# A nanobody against the strands and loops of a BIG2 domain

This site on a BIG2 domain-containing protein from Acidobacteriota poses a problem of mixed chemistry. Its strands set greasy isoleucines among hydroxyl and amide side chains, with prolines, histidines and acids close by. A binder has to cover the nonpolar parts without cutting polar groups off from both water and a partner.

Target sequence: MAIGILLAGFLLPSCGFKRKLVSITMIPSTATLTGPGVNIQFQAIGNYEHPPDHGDISNSVNWASAAPQIVTIDQAGLATSTTGCGTGITITATAHSDPHDSESGVVIGTATVAVAQPGGICP

Starting nanobody (VHH): QVQLVESGGGLAKPGGSLRLSCVATGTISDLSFMGWYRQAPGKDRELVAEINHDGFKIYADSVKGRFTISRDDAKNAVYLQMSDLKSEDTAVYYCNIFTFDVLGGGPINYDYWGQGTRVTVSS

Here is the predicted structure of the unmutated complex.
């Protein structure tokens, strides 16, 4: 076994930490944005086992909005309302349980967003 | 000012039980992770159990099936029911509350620690 070339994915013998992502907690879990161009920053907190831990992984997850025509989200978790309206819009944060193995399980956190406009006027 | 007041530590025999309590004075956000860490002599501090605001729980492998974490948001309290105690559970146990206040369009995190309560398990 050529340990010195494990840049190609061979396992190294190590006593290092190897935690497993088991869930993602979204902060906040719900939000209402009133008016267009309103921002809210979501935070994705990874929950881990072996050993148990938590950590902010907002910059390591894939962010998505179920309705980007109503609320967009960037890859840092910053959501922005549009001129649209809607309720029950899902924001997702997605990561692998092992960030160094794209074939490891997929872990998804969700939040729910509503966008309302002043005076109730929606396109 | 938030202060964490811990209680319930003490001396137990192997196989015995203890219940740790931690109550926060002052006002804390409901968006929080509440937990118990421990530090045995000559060892690093480790997470024992944690419960988030959604009720999701994480335990160290060494305590699964023996310890139960719970919270009471009306009292700003977190509890650790410790059963089937072993000599390896001997440590100072620290209450931790990690809060997420959503201000200015994004979360602001605060980290509060108790002073610790000693648990000794010996025959």
């Amino acid at each position: 076994m050529a340990i010195g070339i494990l840049l190609a994915g061979f396992l190294l013998p190590s006593c290092g930490f190897k935690r497993k992502l088991v869930s993602i907690t979204m902060i906040p879990s719900t939000a209402t944005l009133t008016g267009p161009g309103v921002n809210i920053q979501f935070q994705a907190i990874g929950n881990y086992e072996h050993p148990p831990d938590h950590g902010d992984i907002s910059n390591s997850v894939n962010w998505a909005s179920a309705a980007p025509q109503i609320v967009t989200i960037d890859q840092a978790g910053l959501a922005t309302s549009t001129t649209g309206c809607g309720t029950g819009i899902t924001i997702t944060a997605t990561a692998h349980s092992d960030p160094h193995d794209s074939e490891s399980g997929v872990v998804i956190g969700t939040a729910t967003v509503a966008v309302a406009q002043p005076g109730g006027i929606c396109p | 000012q938030v202060q964490l007041v811990e209680s319930g530590g003490g001396l137990a025999k192997p196989g015995g039980s203890l219940r740790l309590s931690c109550v926060a004075t002052g006002t804390i956000s409901d968006l929080s992770f509440m937990g118990w860490y421990r530090q045995a002599p000559g060892k690093d501090r480790e997470l024992v159990a944690e419960i988030n605001h959604d009720g999701f729980k994480i335990y160290a492998d060494s305590v699964k099936g023996r310890f139960t974490i719970s919270r009471d948001d009306a009292k700003n309290a977190v509890y650790l029911q410790m059963s089937d105690l072993k000599s390896e559970d001997t440590a100072v146990y620290y209450c931790n509350i990690f809060t997420f206040d959503v201000l200015g369009g994004g979360p602001i995190n605060y980290d509060y620690w108790g002073q610790g309560t000693r648990v000794t398990v010996s025959s």

Every structure and outcome here is computed by comparing predicted complexes, and none is measured. Residues are numbered sequentially along each chain, not by an antibody scheme. Each round makes its swaps on the best design so far.

## The strand face and the target's His54

Round 1 swaps in E50S/D54T, and the variant is predicted to lose on affinity against the starting design. In CDR2 of the nanobody, Glu50 lies against the target's His54 and hydrogen-bonds to it, while Asp54 grazes the target's Thr25. Serine is probably too short to reach the histidine, but the variant has no reliable modelled pose in which to check this. Both swaps are dropped.

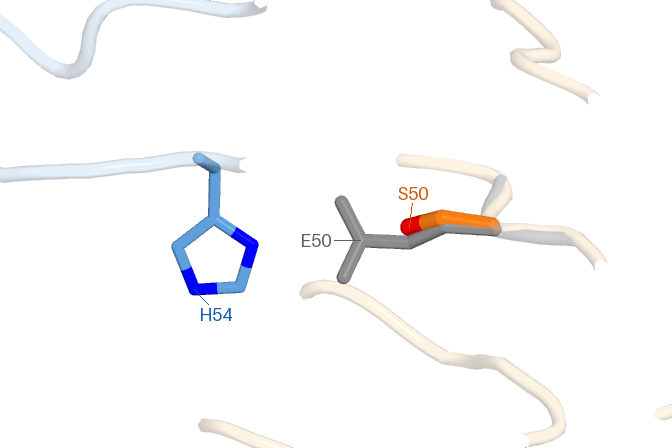
E50S laid onto the earlier design's pose near the target's His54, with the old side chain gray, the new one orange and target residues blue. These views use one predicted model apiece and draw its polar contacts as dashes; the discussion ignores those that don't recur across predictions.

In round 2, the F100I/G105S variant is modelled to bind worse than the start. The nanobody's Phe100, in CDR3, covers the target's Ile27, Gln43 and Ile45, and its Gly105 forms a backbone-to-backbone hydrogen bond with the target's Gln41. Isoleucine gives up a broad ring, and serine restricts a flexible backbone. Either could matter, since the variant's placement is uncertain.

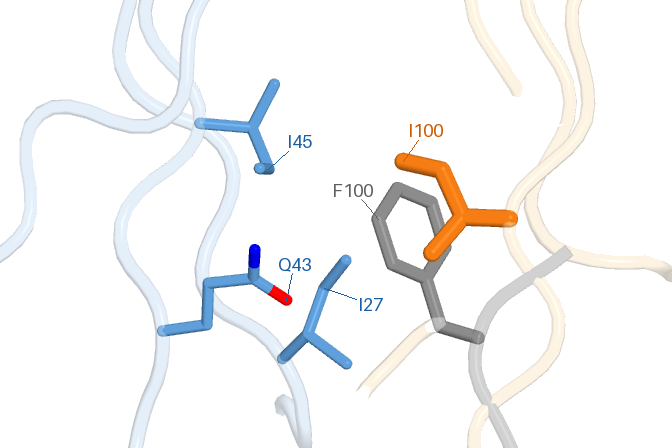
F100I beside the target's Ile27, Gln43 and Ile45.

Were the binder to take on F33Y/D54G in round 3, the expected result would be a loss of binding. Its CDR1 residue Phe33 rests on the target's Thr25, Ile45 and His54. Tyrosine brings a hydroxyl that may lack room or a partner there, while glycine removes the nanobody's Asp54 side chain. No trustworthy complex emerges to tell these effects apart.

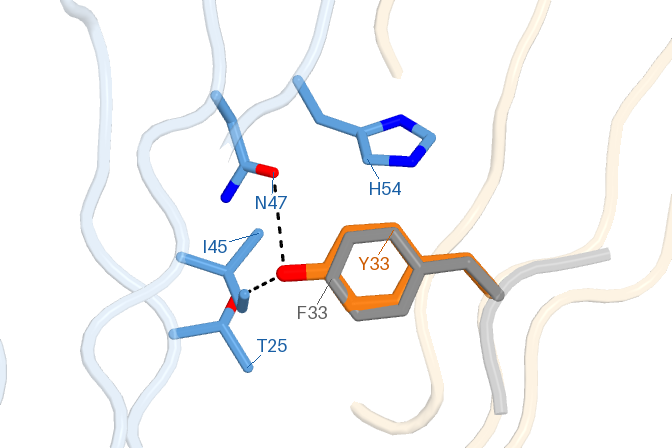
F33Y with the target's Thr25, Ile45, Asn47 and His54.

## CDR3 and the flank of CDR2

Round 4 brings Y59F/P107L, which seems in the prediction to bind less strongly than the start. The nanobody's Tyr59, in CDR2, only brushes the target's Pro52, but Pro107 in CDR3 sits against the target's Ile27, Gln41 and Gln43. Leucine keeps the nonpolar character and loses the ring that constrains the backbone. That might loosen the loop, although the new pose is too doubtful to say.

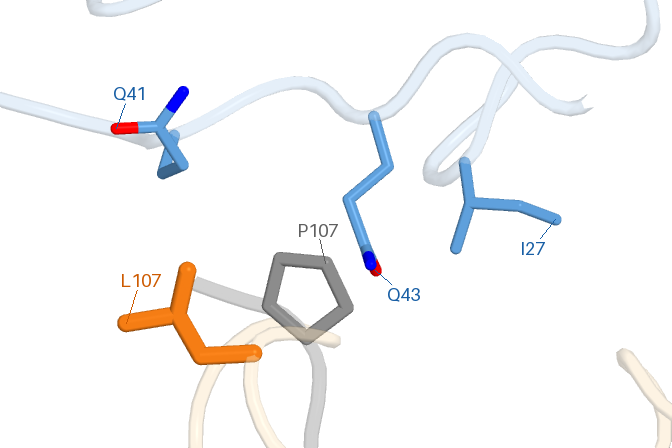
P107L next to the target's Ile27, Gln41 and Gln43.

Round 5 puts Y59L/F100Y on the binder, and predicted binding goes down relative to the start. Leucine removes the ring that skims the target's Pro52, and tyrosine adds a hydroxyl to the ring covering the target's Ile27 and Ile45. A polar tip may be costly on so greasy a patch, but this variant cannot be placed reliably either.

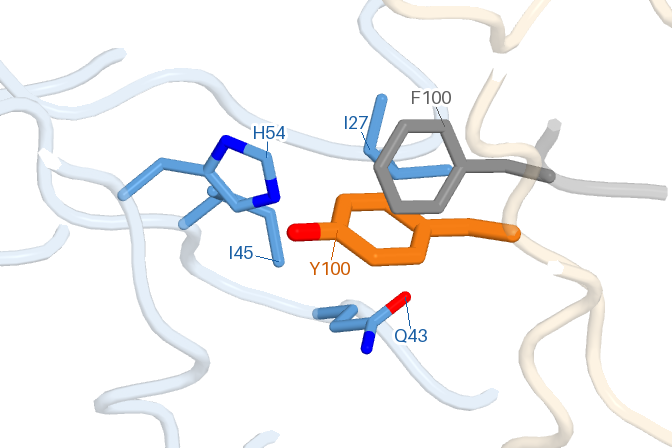
F100Y laid onto the earlier design's pose, with the target's Ile27, Gln43, Ile45 and His54.

In round 6, the G106R/P107S variant loses to the start on computed affinity. The nanobody's Gly106 makes only glancing contact with the target's Gln41, whereas Pro107 lies snugly on the strands. The pose is again unresolved. Both replacements of Pro107 appear in variants that rank lower, which suggests, without isolating it, that this proline helps shape CDR3.

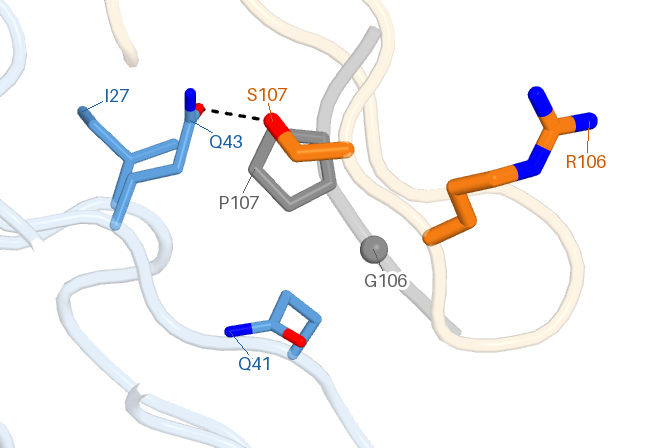
P107S and G106R near the target's Ile27, Gln41 and Gln43.

The I58L/V102S variant of round 7 is expected to bind worse than the start. The nanobody's Ile58, in CDR2, leans on the target's Asn47 and Pro52, and Val102, in CDR3, meets the target's Pro28. Leucine moves a branch point, and serine offers little nonpolar surface to a proline ring. With no dependable pose, both explanations remain guesses, and the starting design stays in place.

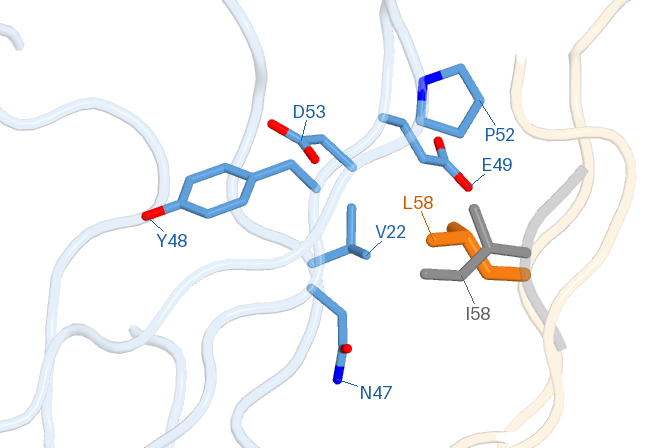
I58L among the target's Val22, Asn47, Tyr48, Glu49, Pro52 and Asp53.

## Around the target's Thr25 and Ile27

Were the binder to adopt F33Y/H53S in round 8, the prediction would be a loss of binding. Its CDR2 residue His53 just reaches the target's Thr25 and Ile27, and serine is shorter still. The complex is too uncertain to inspect. Tyrosine at binder position 33 has now fared poorly with different partners, hinting that the plain ring suits that spot.

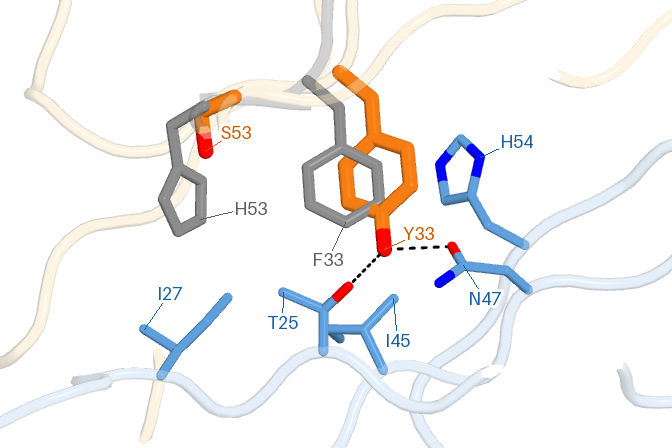
F33Y and H53S with the target's Thr25, Ile27, Ile45, Asn47 and His54.

Round 9 introduces H53F/V102M, which appears in the model to bind far more strongly than the start. Where the nanobody's histidine skimmed the target's Thr25 and Ile27, Phe53 settles onto both. Met102 keeps valine's contact with the target's Pro28 and extends to Ile40. Each swap plausibly buries more nonpolar surface, though their shares cannot be separated. Both are carried forward in the new best design.

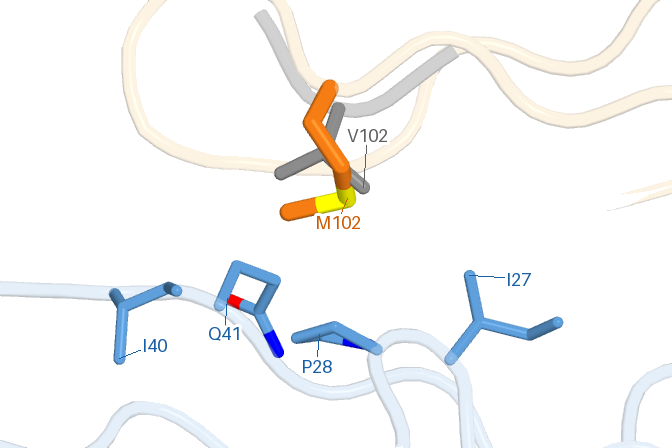
V102M beside the target's Ile27, Pro28, Ile40 and Gln41.

Round 10 places N52P/F98L on the binder, and computed binding rises over the best design so far. In CDR2, Asn52 gives up its hydrogen bond to the target's Thr25, and proline only grazes Thr25 and Asn47. In CDR3, Leu98 touches the target's His54 as phenylalanine did.

The gains lie elsewhere. The nanobody's Asp54 now hydrogen-bonds to the target's Thr25, its Phe53 reaches the target's Ser29, and its Leu31 meets the target's Pro28, although its Asn109 loses a hydrogen bond to the target's Gln43. The swaps may help by reseating neighbouring residues, and both are kept.

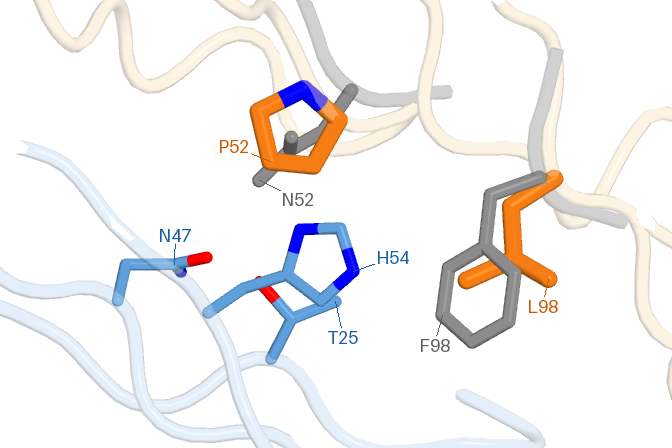
N52P and F98L with the target's Thr25, Asn47 and His54.

In round 11, the P52K/F53S variant loses heavily on predicted affinity to the best design so far. The nanobody's Lys52 gains a hydrogen bond to the target's Asn47, but Ser53 holds no steady contact where phenylalanine covered the target's Thr25, Ile27 and Ser29. The nanobody also loses Leu31's contact with the target's Pro28, Glu50's snug fit against the target's His54 and Asp54's bond to the target's Thr25. The new polar link apparently cannot repay all this.

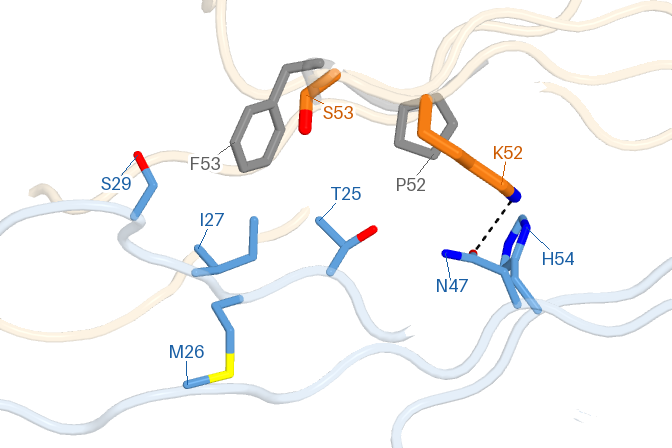
F53S and P52K with the target's Thr25, Met26, Ile27, Ser29, Asn47 and His54.

Round 12's F33L/E50P variant is modelled to bind much worse than the best design so far, and yields no credible pose. Leucine removes the nanobody's ring from the target's Thr25 and Ile45. Proline cannot reproduce glutamate's hydrogen bond to the target's His54 and may distort the nanobody's own strand. Neither swap is retained.

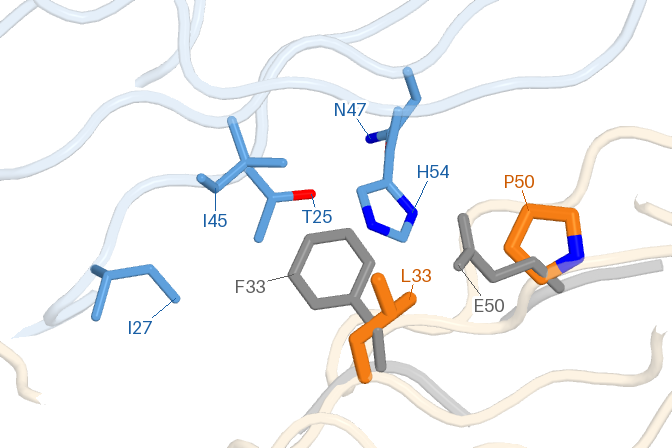
F33L and E50P laid onto the earlier design's pose, with the target's Thr25, Ile27, Ile45, Asn47 and His54.

## The rim at the target's Ser23 and Gln41

Were the binder to take on F56R/G106R in round 13, the predicted result would be essentially no change in binding. Its CDR2 residue Phe56 lies on the target's Val22 and Ser23, whereas arginine hydrogen-bonds to the Val22 backbone. The nanobody's Arg106 brushes the target's Gln41 much as glycine did, and its Asp54 fits less closely against the target's Thr25. Gains and losses may cancel, and the best design so far stands.

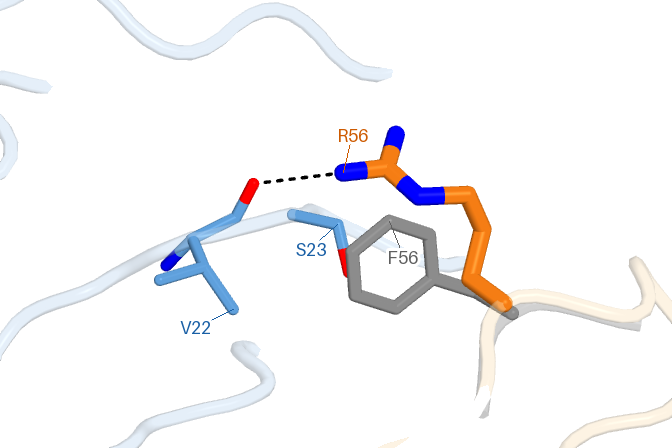
F56R near the target's Val22 and Ser23.

With F56N/G106S in round 14, the model suggests stronger binding than the best design so far. The nanobody's Asn56 touches Ser23 of the target but no longer Val22, and Ser106 still only skims the target's Gln41. These local contacts do not explain the gain.

Farther along, the nanobody's Ile58 picks up the target's Asp53, its Tyr59 backbone hydrogen-bonds to the target's Glu49, and its Asp61 nestles against the target's His50, while its Phe33 leaves the target's His54. A small shift toward this stretch of the target may be responsible. Both swaps are carried forward.

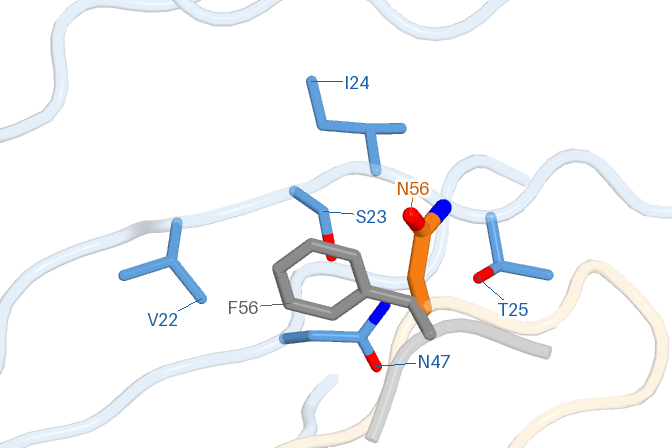
F56N with the target's Val22, Ser23, Ile24, Thr25 and Asn47.

## The central patch and its neighbours

Round 15 sets P52F/F100I on the binder, and expected binding falls sharply from the best design so far. Phenylalanine may crowd the spot where the nanobody's Pro52 grazes the target's Thr25 and Asn47. Isoleucine again removes the ring lying over the target's Ile27 and Ile45. The modelled placement is unreliable, so neither cause can be confirmed.

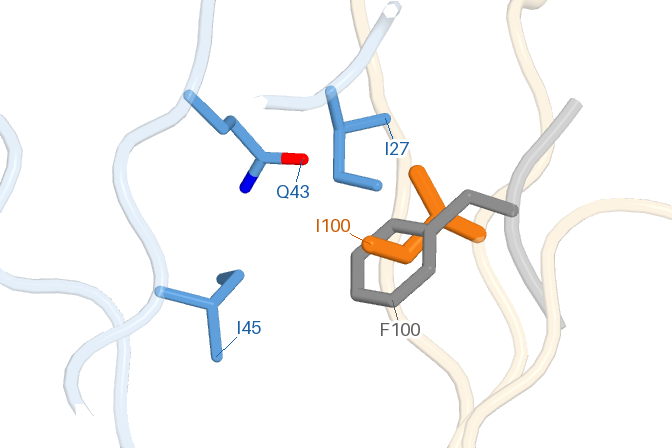
F100I with the target's Ile27, Gln43 and Ile45.

In round 16, the D54N/L98H variant loses by a wide margin on modelled affinity. The nanobody's Asp54 hydrogen-bonds to the target's Thr25, yet the similarly sized asparagine keeps no steady contact, perhaps because an amide is a weaker acceptor than a carboxylate. The nanobody's His98 only grazes the target's His54, which leucine met closely. Its Phe33 regains that histidine, but its Phe53, Asn56 and Ile58 lose the target's Ser29, Ser23 and Asp53, respectively.

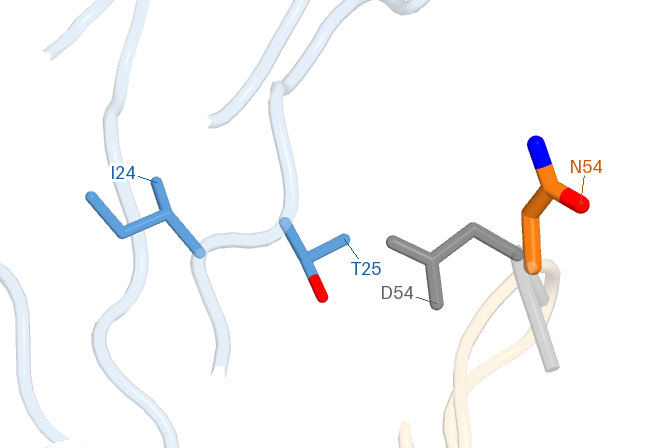
D54N beside the target's Ile24 and Thr25.

Round 17's I58K/F100Y variant is predicted to bind far worse than the best design so far. The nanobody's Ile58 spans the target's Tyr48, Glu49, Pro52 and Asp53. Lysine keeps Pro52 and Asp53 and hydrogen-bonds to the target's Asn47, but forms no salt bridge with the nearby acids. The nanobody's Tyr59 loses its backbone bond to the target's Glu49, while its Phe33 returns to the target's His54. Tyr100 covers the same target isoleucines as phenylalanine, so any cost of its hydroxyl is not evident from the contacts.

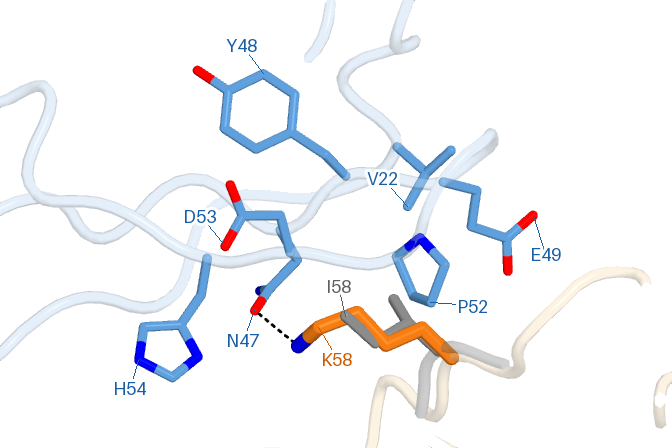
I58K among the target's Val22, Asn47, Tyr48, Glu49, Pro52, Asp53 and His54.

Were the binder to accept L31N/D54S in round 18, the computed result would be a large loss of binding. In CDR1, Asn31 gives up leucine's contact with the target's Pro28. The nanobody's Ser54 hydrogen-bonds to the target's Thr25 through its backbone, but lacks aspartate's close fit. As in round 16, contacts with the target's Ser29, Ser23 and Asp53 disappear while the nanobody's Phe33 regains the target's His54. This shared pattern suggests that Asp54 helps position CDR2.

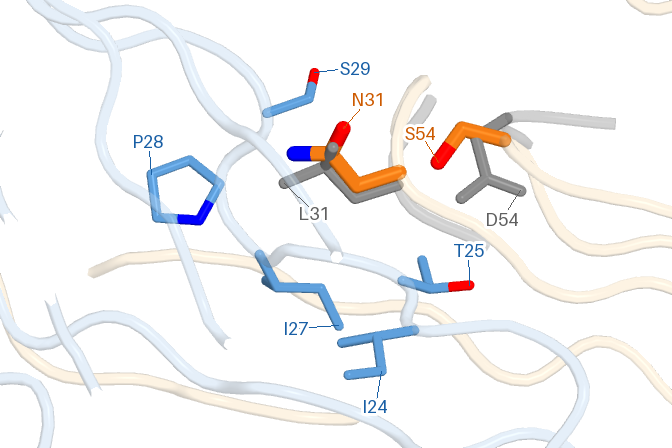
D54S and L31N with the target's Ile24, Thr25, Ile27, Pro28 and Ser29.

## What the site asks of a binder

The overall best is the round 14 design, carrying N52P/H53F/F56N/F98L/V102M/G106S. It is predicted to bind far better than the start, and its interface is modelled with confidence.

Final sequence: QVQLVESGGGLAKPGGSLRLSCVATGTISDLSFMGWYRQAPGKDRELVAEIPFDGNKIYADSVKGRFTISRDDAKNAVYLQMSDLKSEDTAVYYCNILTFDMLGGSPINYDYWGQGTRVTVSS

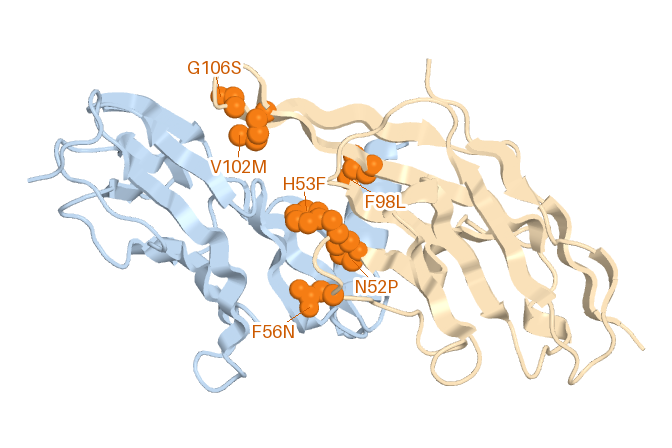
The whole final complex, with the target pale blue, the binder pale orange and side chains that differ from the start as orange spheres.

The predictions favor nonpolar cover across the strands, with binder phenylalanines at 33, 53 and 100 over the target's Thr25, Ile27 and Ile45. They also favor the binder's Leu31 and long Met102 around the target's Pro28, Leu98 at the target's His54, and Ile58 beside the target's Pro52. Prolines at binder positions 52 and 107 are preferred, possibly for loop shape.

The favored polar links join the binder's Glu50 and Asp54 to the target's His54 and Thr25, its framework Asp61 and Lys64 to the target's His50 and Glu49, and its Gly105 backbone to the target's Gln41. Binder positions 56 and 106 look more tolerant, with small polar residues doing best.

Because every swap comes paired with another, each preference is an inference. With that caution, the predictions argue against shrinking or hydroxylating the central rings, replacing the acids at binder positions 50 and 54, and trading a close nonpolar fit for an isolated hydrogen bond.